Minibinder variants against a DUF721 domain-containing protein

The target is a DUF721 domain-containing protein from Bacteroidota.

Target sequence: MPKRTTNNQSLRQVIEELIEAYRLSDKLNQARVISLWDNVVGKMIARDTTHLYIKHKTLYVKLNSPALREELRYAKSKLIKSLNKAAGAEVIEDIAFI

Starting binder sequence: LSLARALRSGTPAERRAARRARTRAALKLQRTARTADDRDPDRVERELVEIARILLAGDPAKSARLIYDIRRAVRRHRRRQRLRRLLGV

All structures and outcomes here are computed rather than measured, so real binding may differ.

1. A36M and L56F enlarge two residues of the starting binder: A36 in helix 2, against target L11, and L56 in helix 3, against target K27. The variant ranks far lower and is dropped. It has no reliable modelled placement on the target, so crowding is only a guess.

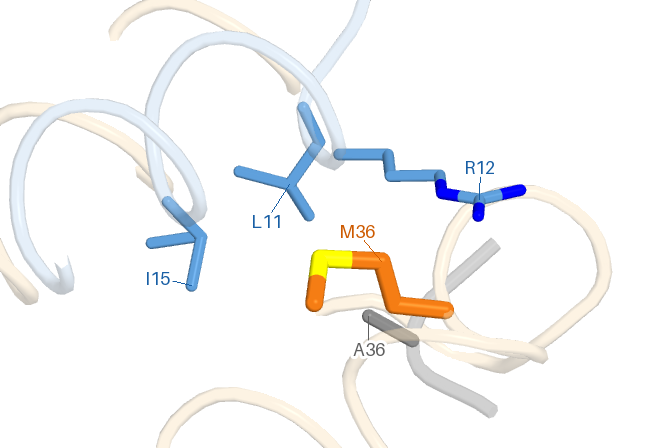
A36M near target L11, R12 and I15, with the old side chain gray, the new one orange and target residues blue. Throughout, dashed lines are the polar contacts of just the one model drawn; the text follows the consensus of the predictions, so the two can differ.

2. T23Q and A26W alter helix 2, where T23 touches target A31 and S35 and A26 touches target L28. Binding is predicted to weaken, and the parent sequence stays. W26 spreads across target L24, K27, L28 and A31, but Q23 makes little contact and binder D37 loses its hydrogen bonds to the target backbone. The added bulk may shift the binder.

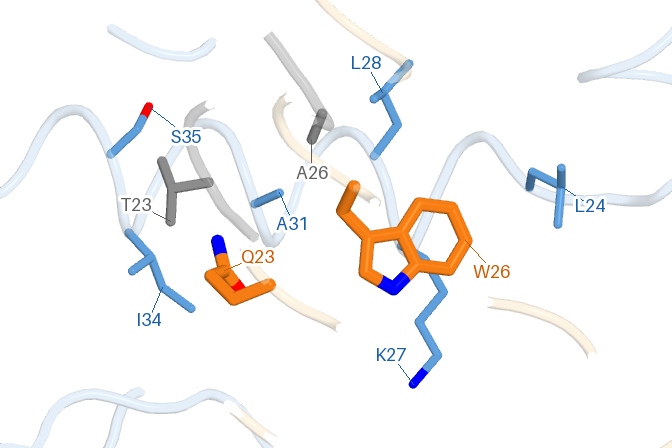
A26W and T23Q with target L24, K27, L28, A31, I34 and S35.

3. D37P replaces the loop aspartate that hydrogen-bonds to the backbone of target L11 and R12, while L56G removes a side chain resting on target K27. This variant comes out far behind in the prediction. No dependable pose emerges. Proline cannot reproduce the carboxylate's bonds and glycine tends to loosen helices, so either could contribute.

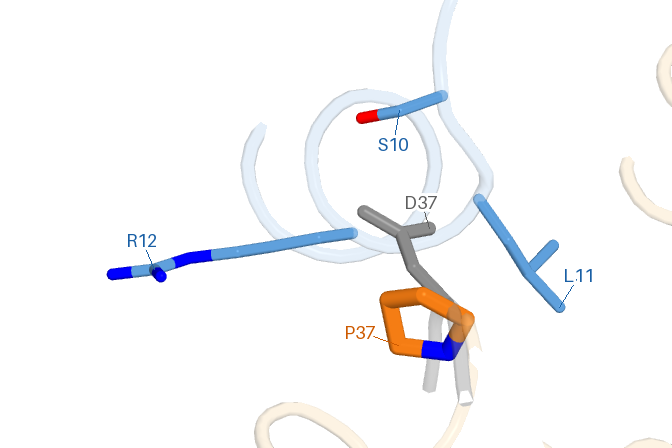
D37P laid onto the parent's pose, with target S10, L11 and R12.

4. Q30E changes a helix 2 residue lying against target L28, and V74F a helix 4 residue that only grazes target L11. The variant is predicted to bind much more tightly and becomes the parent sequence. E30 keeps its packing and adds a salt bridge to target R32, while F74 packs against target L11 as binder V44 loses that contact. Charge pairing and fuller hydrophobic cover plausibly both help, though their shares are unknown.

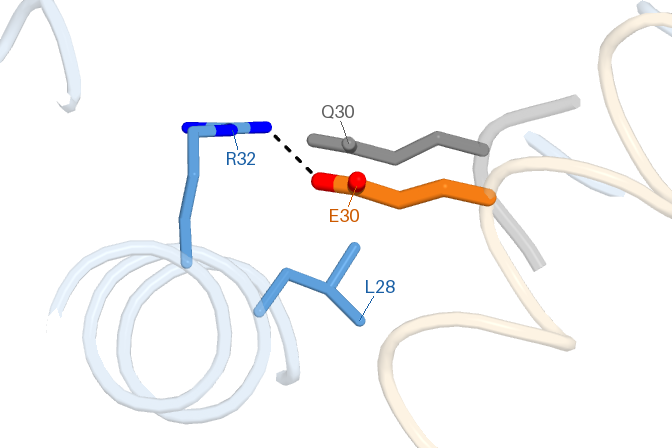
Q30E with target L28 and R32.

5. A33Q replaces a helix 2 alanine on target I15. D37Y replaces the aspartate that, in this parent, hydrogen-bonds to target S10 and the backbone of L11 and R12. The pair ranks lower. Q33 still meets target I15, but Y37 finds no stable partner, making the lost hydrogen bonds a likely cost.

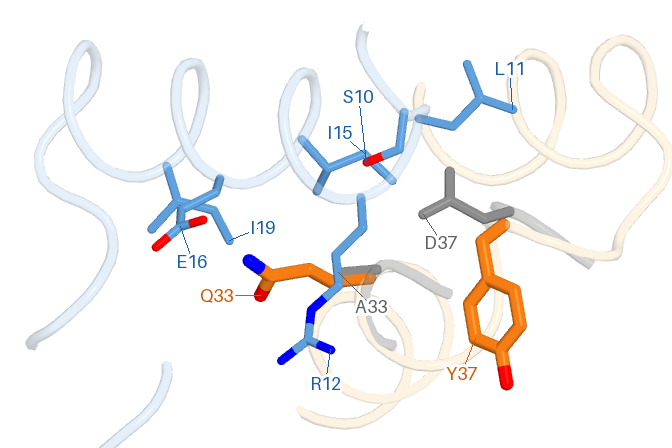
D37Y and A33Q with target S10, L11, R12, I15, E16 and I19.

6. V44F and L55D fall in helix 3, where V44 brushes target I15 and L55 rests on target L24 and K27. Predicted binding is much weaker. The complex is too uncertain to assign contacts, although aspartate would be a poor substitute for leucine in nonpolar packing.

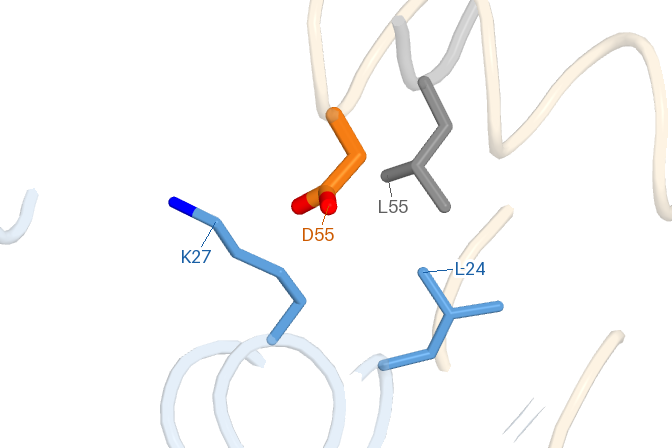
L55D with target L24 and K27.

7. E30D shortens the glutamate contacting target L28 and R32, and R34E reverses a helix 2 charge at the fringe of target R12. The variant comes out behind in the prediction. D30 retains both packing and salt bridge, and E34 remains peripheral, so the contacts do not explain the result. Aspartate's lower helix propensity is one possibility.

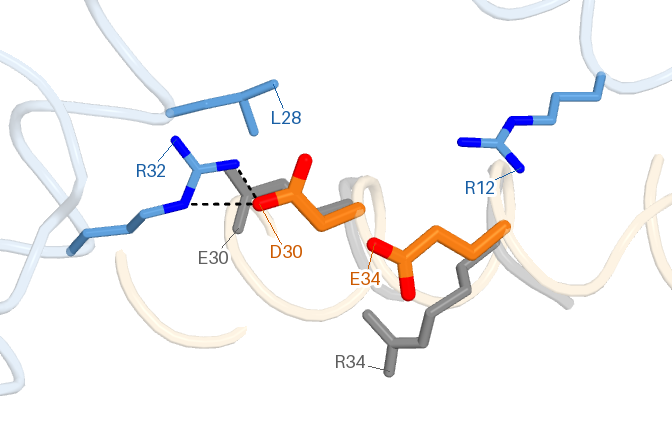
E30D and R34E with target R12, L28 and R32.

8. T23I changes a threonine now lying on target A31 and I34, and L55E changes the leucine on target L24 and K27. Together they rank far lower. I23 holds only target I34, E55 merely skims target K27, and binder R16 loses its hydrogen bond to target H51. As in variant 6, an acid at position 55 may sacrifice useful hydrophobic contact.

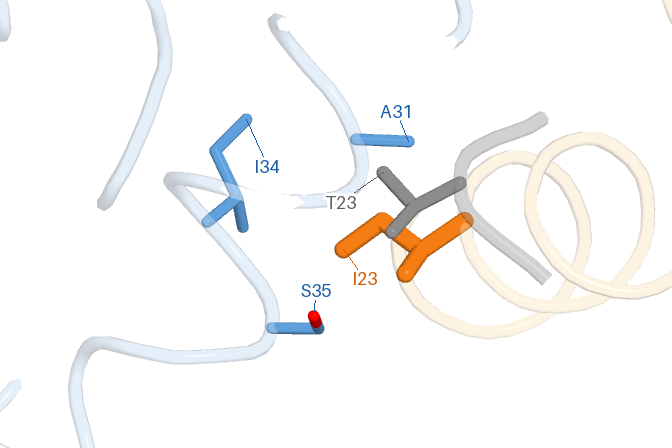
T23I with target A31, I34 and S35.

9. E30R reverses the charge paired with target R32, and A33V enlarges the alanine on target I15. The mutations are predicted to weaken binding greatly. R30 sits close to target R32, V33 moves onto target E16, and contacts with target H51 and Y53 disappear. Repulsion in place of a salt bridge probably contributes.

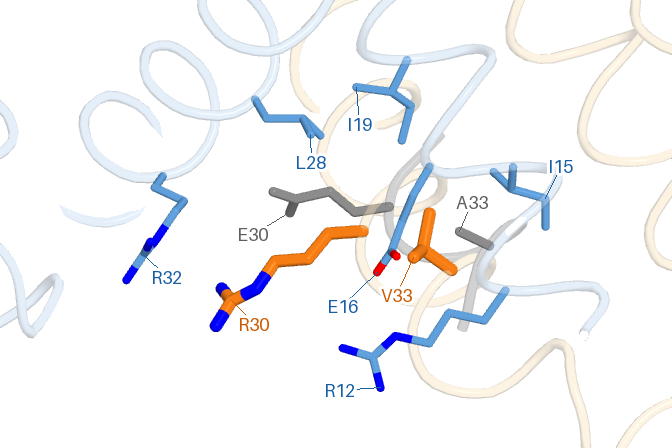
A33V and E30R with target R12, I15, E16, I19, L28 and R32.

10. D37T alters the loop residue bonded to target S10, L11 and R12, while L48M alters a helix 3 contact with target I15. The variant ranks far below the parent sequence. M48 keeps its partner, but T37 only grazes target L11. A carboxylate likely suits the exposed backbone amides at the start of this target helix better than a neutral hydroxyl does.

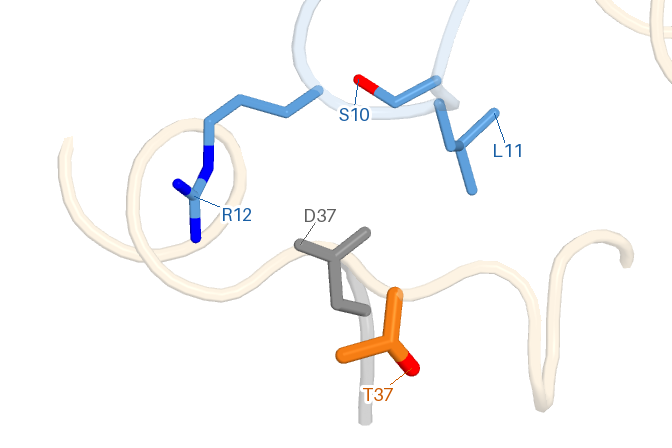
D37T with target S10, L11 and R12.

11. K28R swaps a helix 2 lysine with no consistent target contact, and A33V again replaces the alanine on target I15. The variant is predicted to bind more weakly. R28 stays unengaged, V33 touches target R12, I15 and E16, and binder L55 slips off target L24. Valine is the likelier cause, perhaps wedging the helices apart despite its extra contacts.

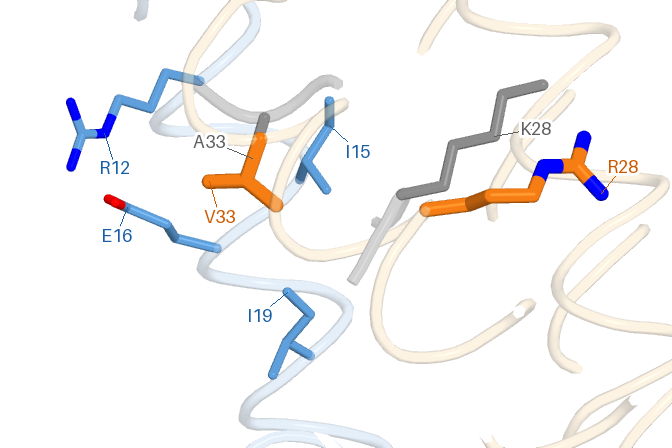
A33V and K28R with target R12, I15, E16 and I19.

12. L27Y changes a helix 2 leucine on target A31 and S35. D69V changes a helix 4 aspartate that packs against and hydrogen-bonds to target Y22. The prediction puts this variant far behind. Y27 moves to target R32 and V69 to target L18, while contacts along the target strand rearrange. Losing either original interaction could unsettle the pose.

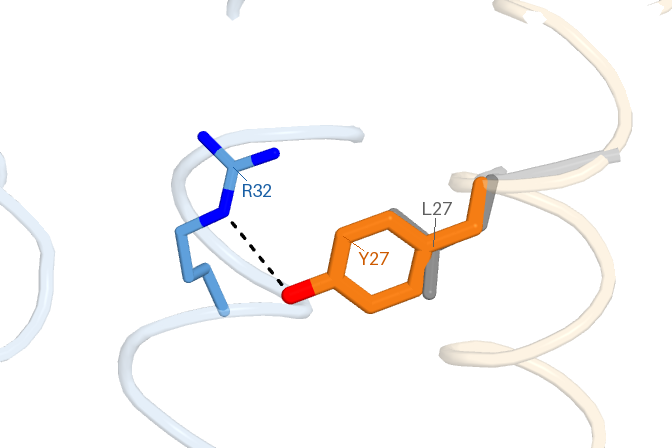
L27Y with target R32, the old binder laid onto the new pose.

13. L27V shortens that same leucine on target A31 and S35, and V44K puts a charge where valine lightly touches target I15. Much weaker binding is predicted. V27 loses steady contact, and K44 lies against target L11. Lost reach and a charge beside a hydrophobic side chain are both plausible penalties.

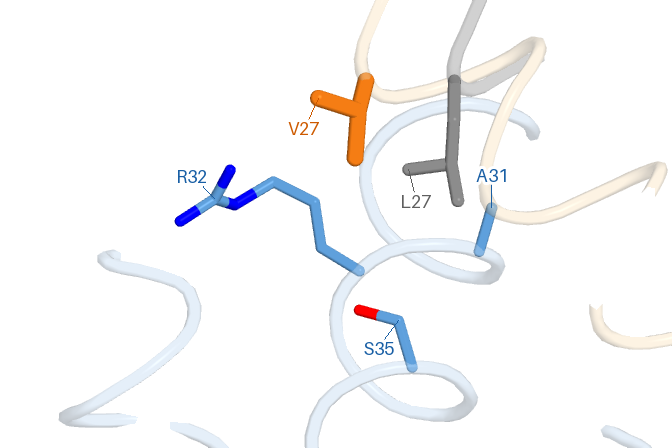
L27V with target A31, R32 and S35.

14. A33L enlarges the alanine on target I15, and L56F enlarges a leucine that now only skims target L24 and K27. The variant ranks far lower. L33 contacts target R12, I15 and E16, and F56 packs against target L24 and K27, yet binder R16 and R19 lose target H51 and Y53. Local bulk may be paid for farther along the interface.

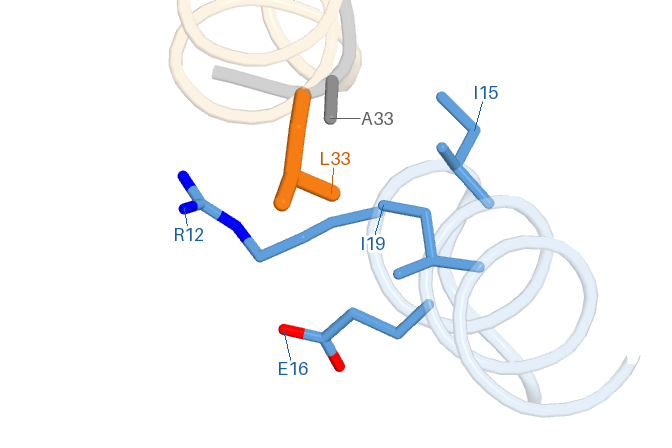
A33L with target R12, I15, E16 and I19.

15. R34E revisits the arginine at the edge of target R12, while F74M replaces the ring on target L11. This pair comes out far behind in the prediction. E34 stays marginal and M74 still reaches target L11, but binder P41 loses that leucine and binder R16 loses target H51. A flexible methionine may support the surrounding packing less well, though the charge reversal could also matter.

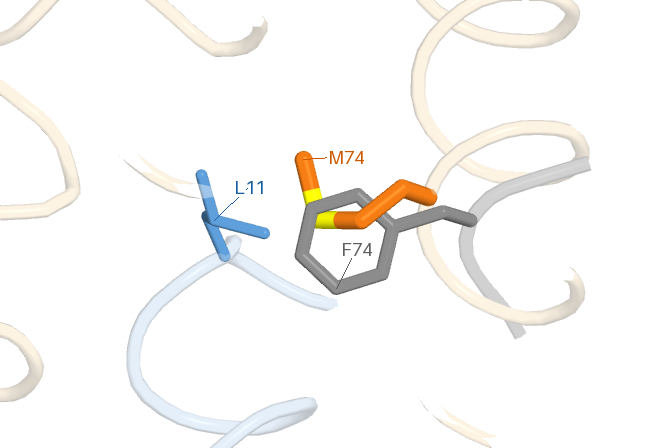
F74M with target L11.

16. R16Q changes a helix 2 arginine that packs against and hydrogen-bonds to target H51. A61P changes a helix 4 alanine with no regular target contact. The variant ranks higher and becomes the parent sequence. Q16 stays on target H51 and bonds to the backbone of target L52, while binder R20 gains a bond to the backbone of target T50. Glutamine's amide may suit this strand, although an indirect effect of proline cannot be excluded.

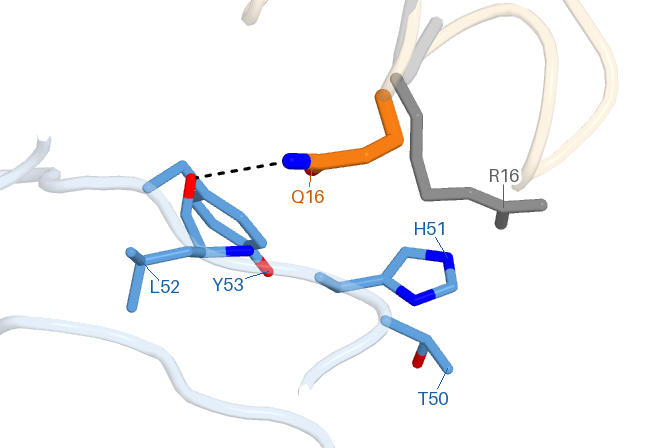
R16Q with target T50, H51, L52 and Y53.

17. Q16K replaces the glutamine contacting target H51 and L52, and F74M again replaces the ring on target L11. Binding is predicted to weaken. K16 bonds to the backbone of target T50 instead, and binder R20 loses its bond there. M74 keeps target L11, but binder P41 again loses it. Either rearrangement could account for the decline.

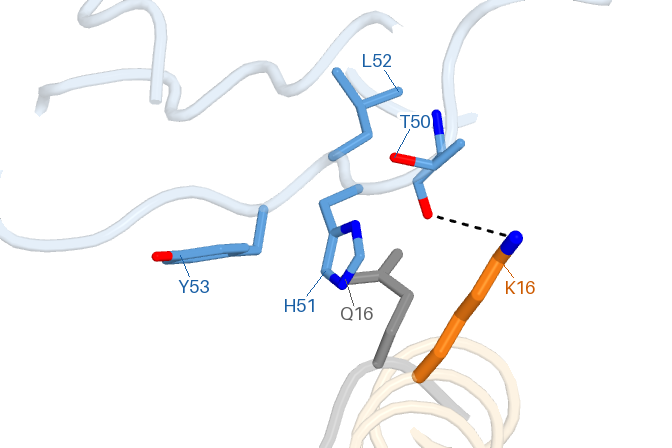
Q16K with target T50, H51, L52 and Y53.

18. A26I enlarges the alanine on target L28, and H77F changes a helix 4 histidine on target L11. The variant ranks far lower. I26 reaches target K27, L28 and A31, and F77 retains target L11, but binder K62 loses its bond to the backbone of target Y22 and binder L66 leaves target L18. As with tryptophan, bulk at position 26 may displace other contacts.

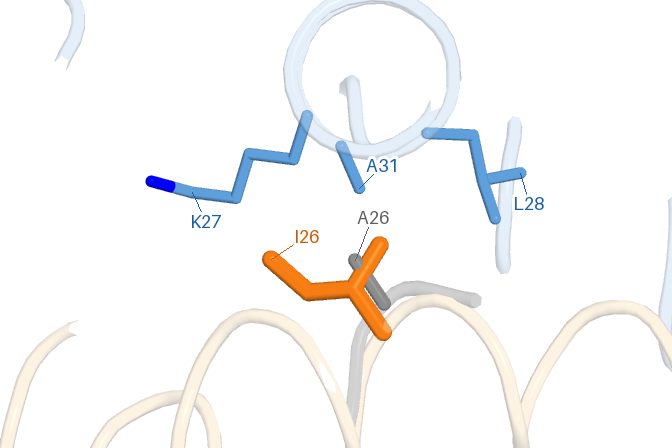
A26I with target K27, L28 and A31.

The best design overall is variant 16, carrying R16Q, Q30E, A61P and V74F. It ranks far above the starting binder, and its interface is predicted with confidence.

Final binder sequence: LSLARALRSGTPAERQAARRARTRAALKLERTARTADDRDPDRVERELVEIARILLAGDPPKSARLIYDIRRAFRRHRRRQRLRRLLGV

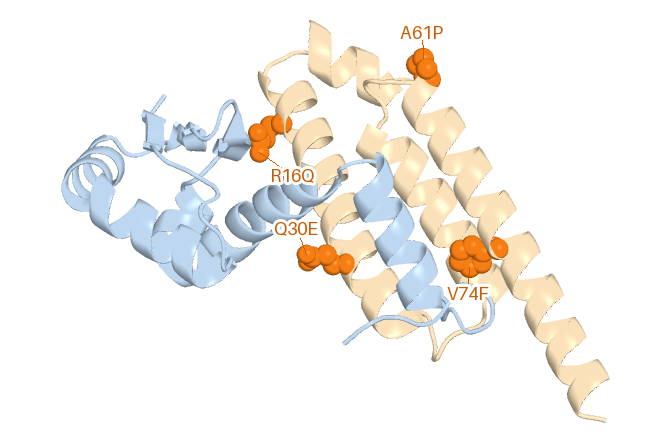
The final complex, with the target pale blue, the binder pale orange and side chains that differ from the start as orange spheres.

The predictions favor a binder that covers the target's hydrophobic helical surface closely. Binder F74 joins A36, P41 and H77 around target L11, with phenylalanine apparently preferred to valine or methionine. Leucines at binder positions 27, 29, 48 and 55 extend the nonpolar cover, while small alanines at 26 and 33 fit against target L28 and I15.

Around this core, the favored polar groups are glutamate at 30 for target R32, aspartate at 37 for the backbone of target L11 and R12, and glutamine at 16 for the strand at target H51 and L52. Binder K62, R65, L66 and D69 surround target Y22.

The predictions argue against bulk at 26 or 33, a positive charge at 30, an acid at 55 and loss of the carboxylate at 37. Because every variant pairs mutations, these single-position preferences remain inferences. Across them, a larger side chain that gains local contacts often comes with losses elsewhere and weaker predicted binding.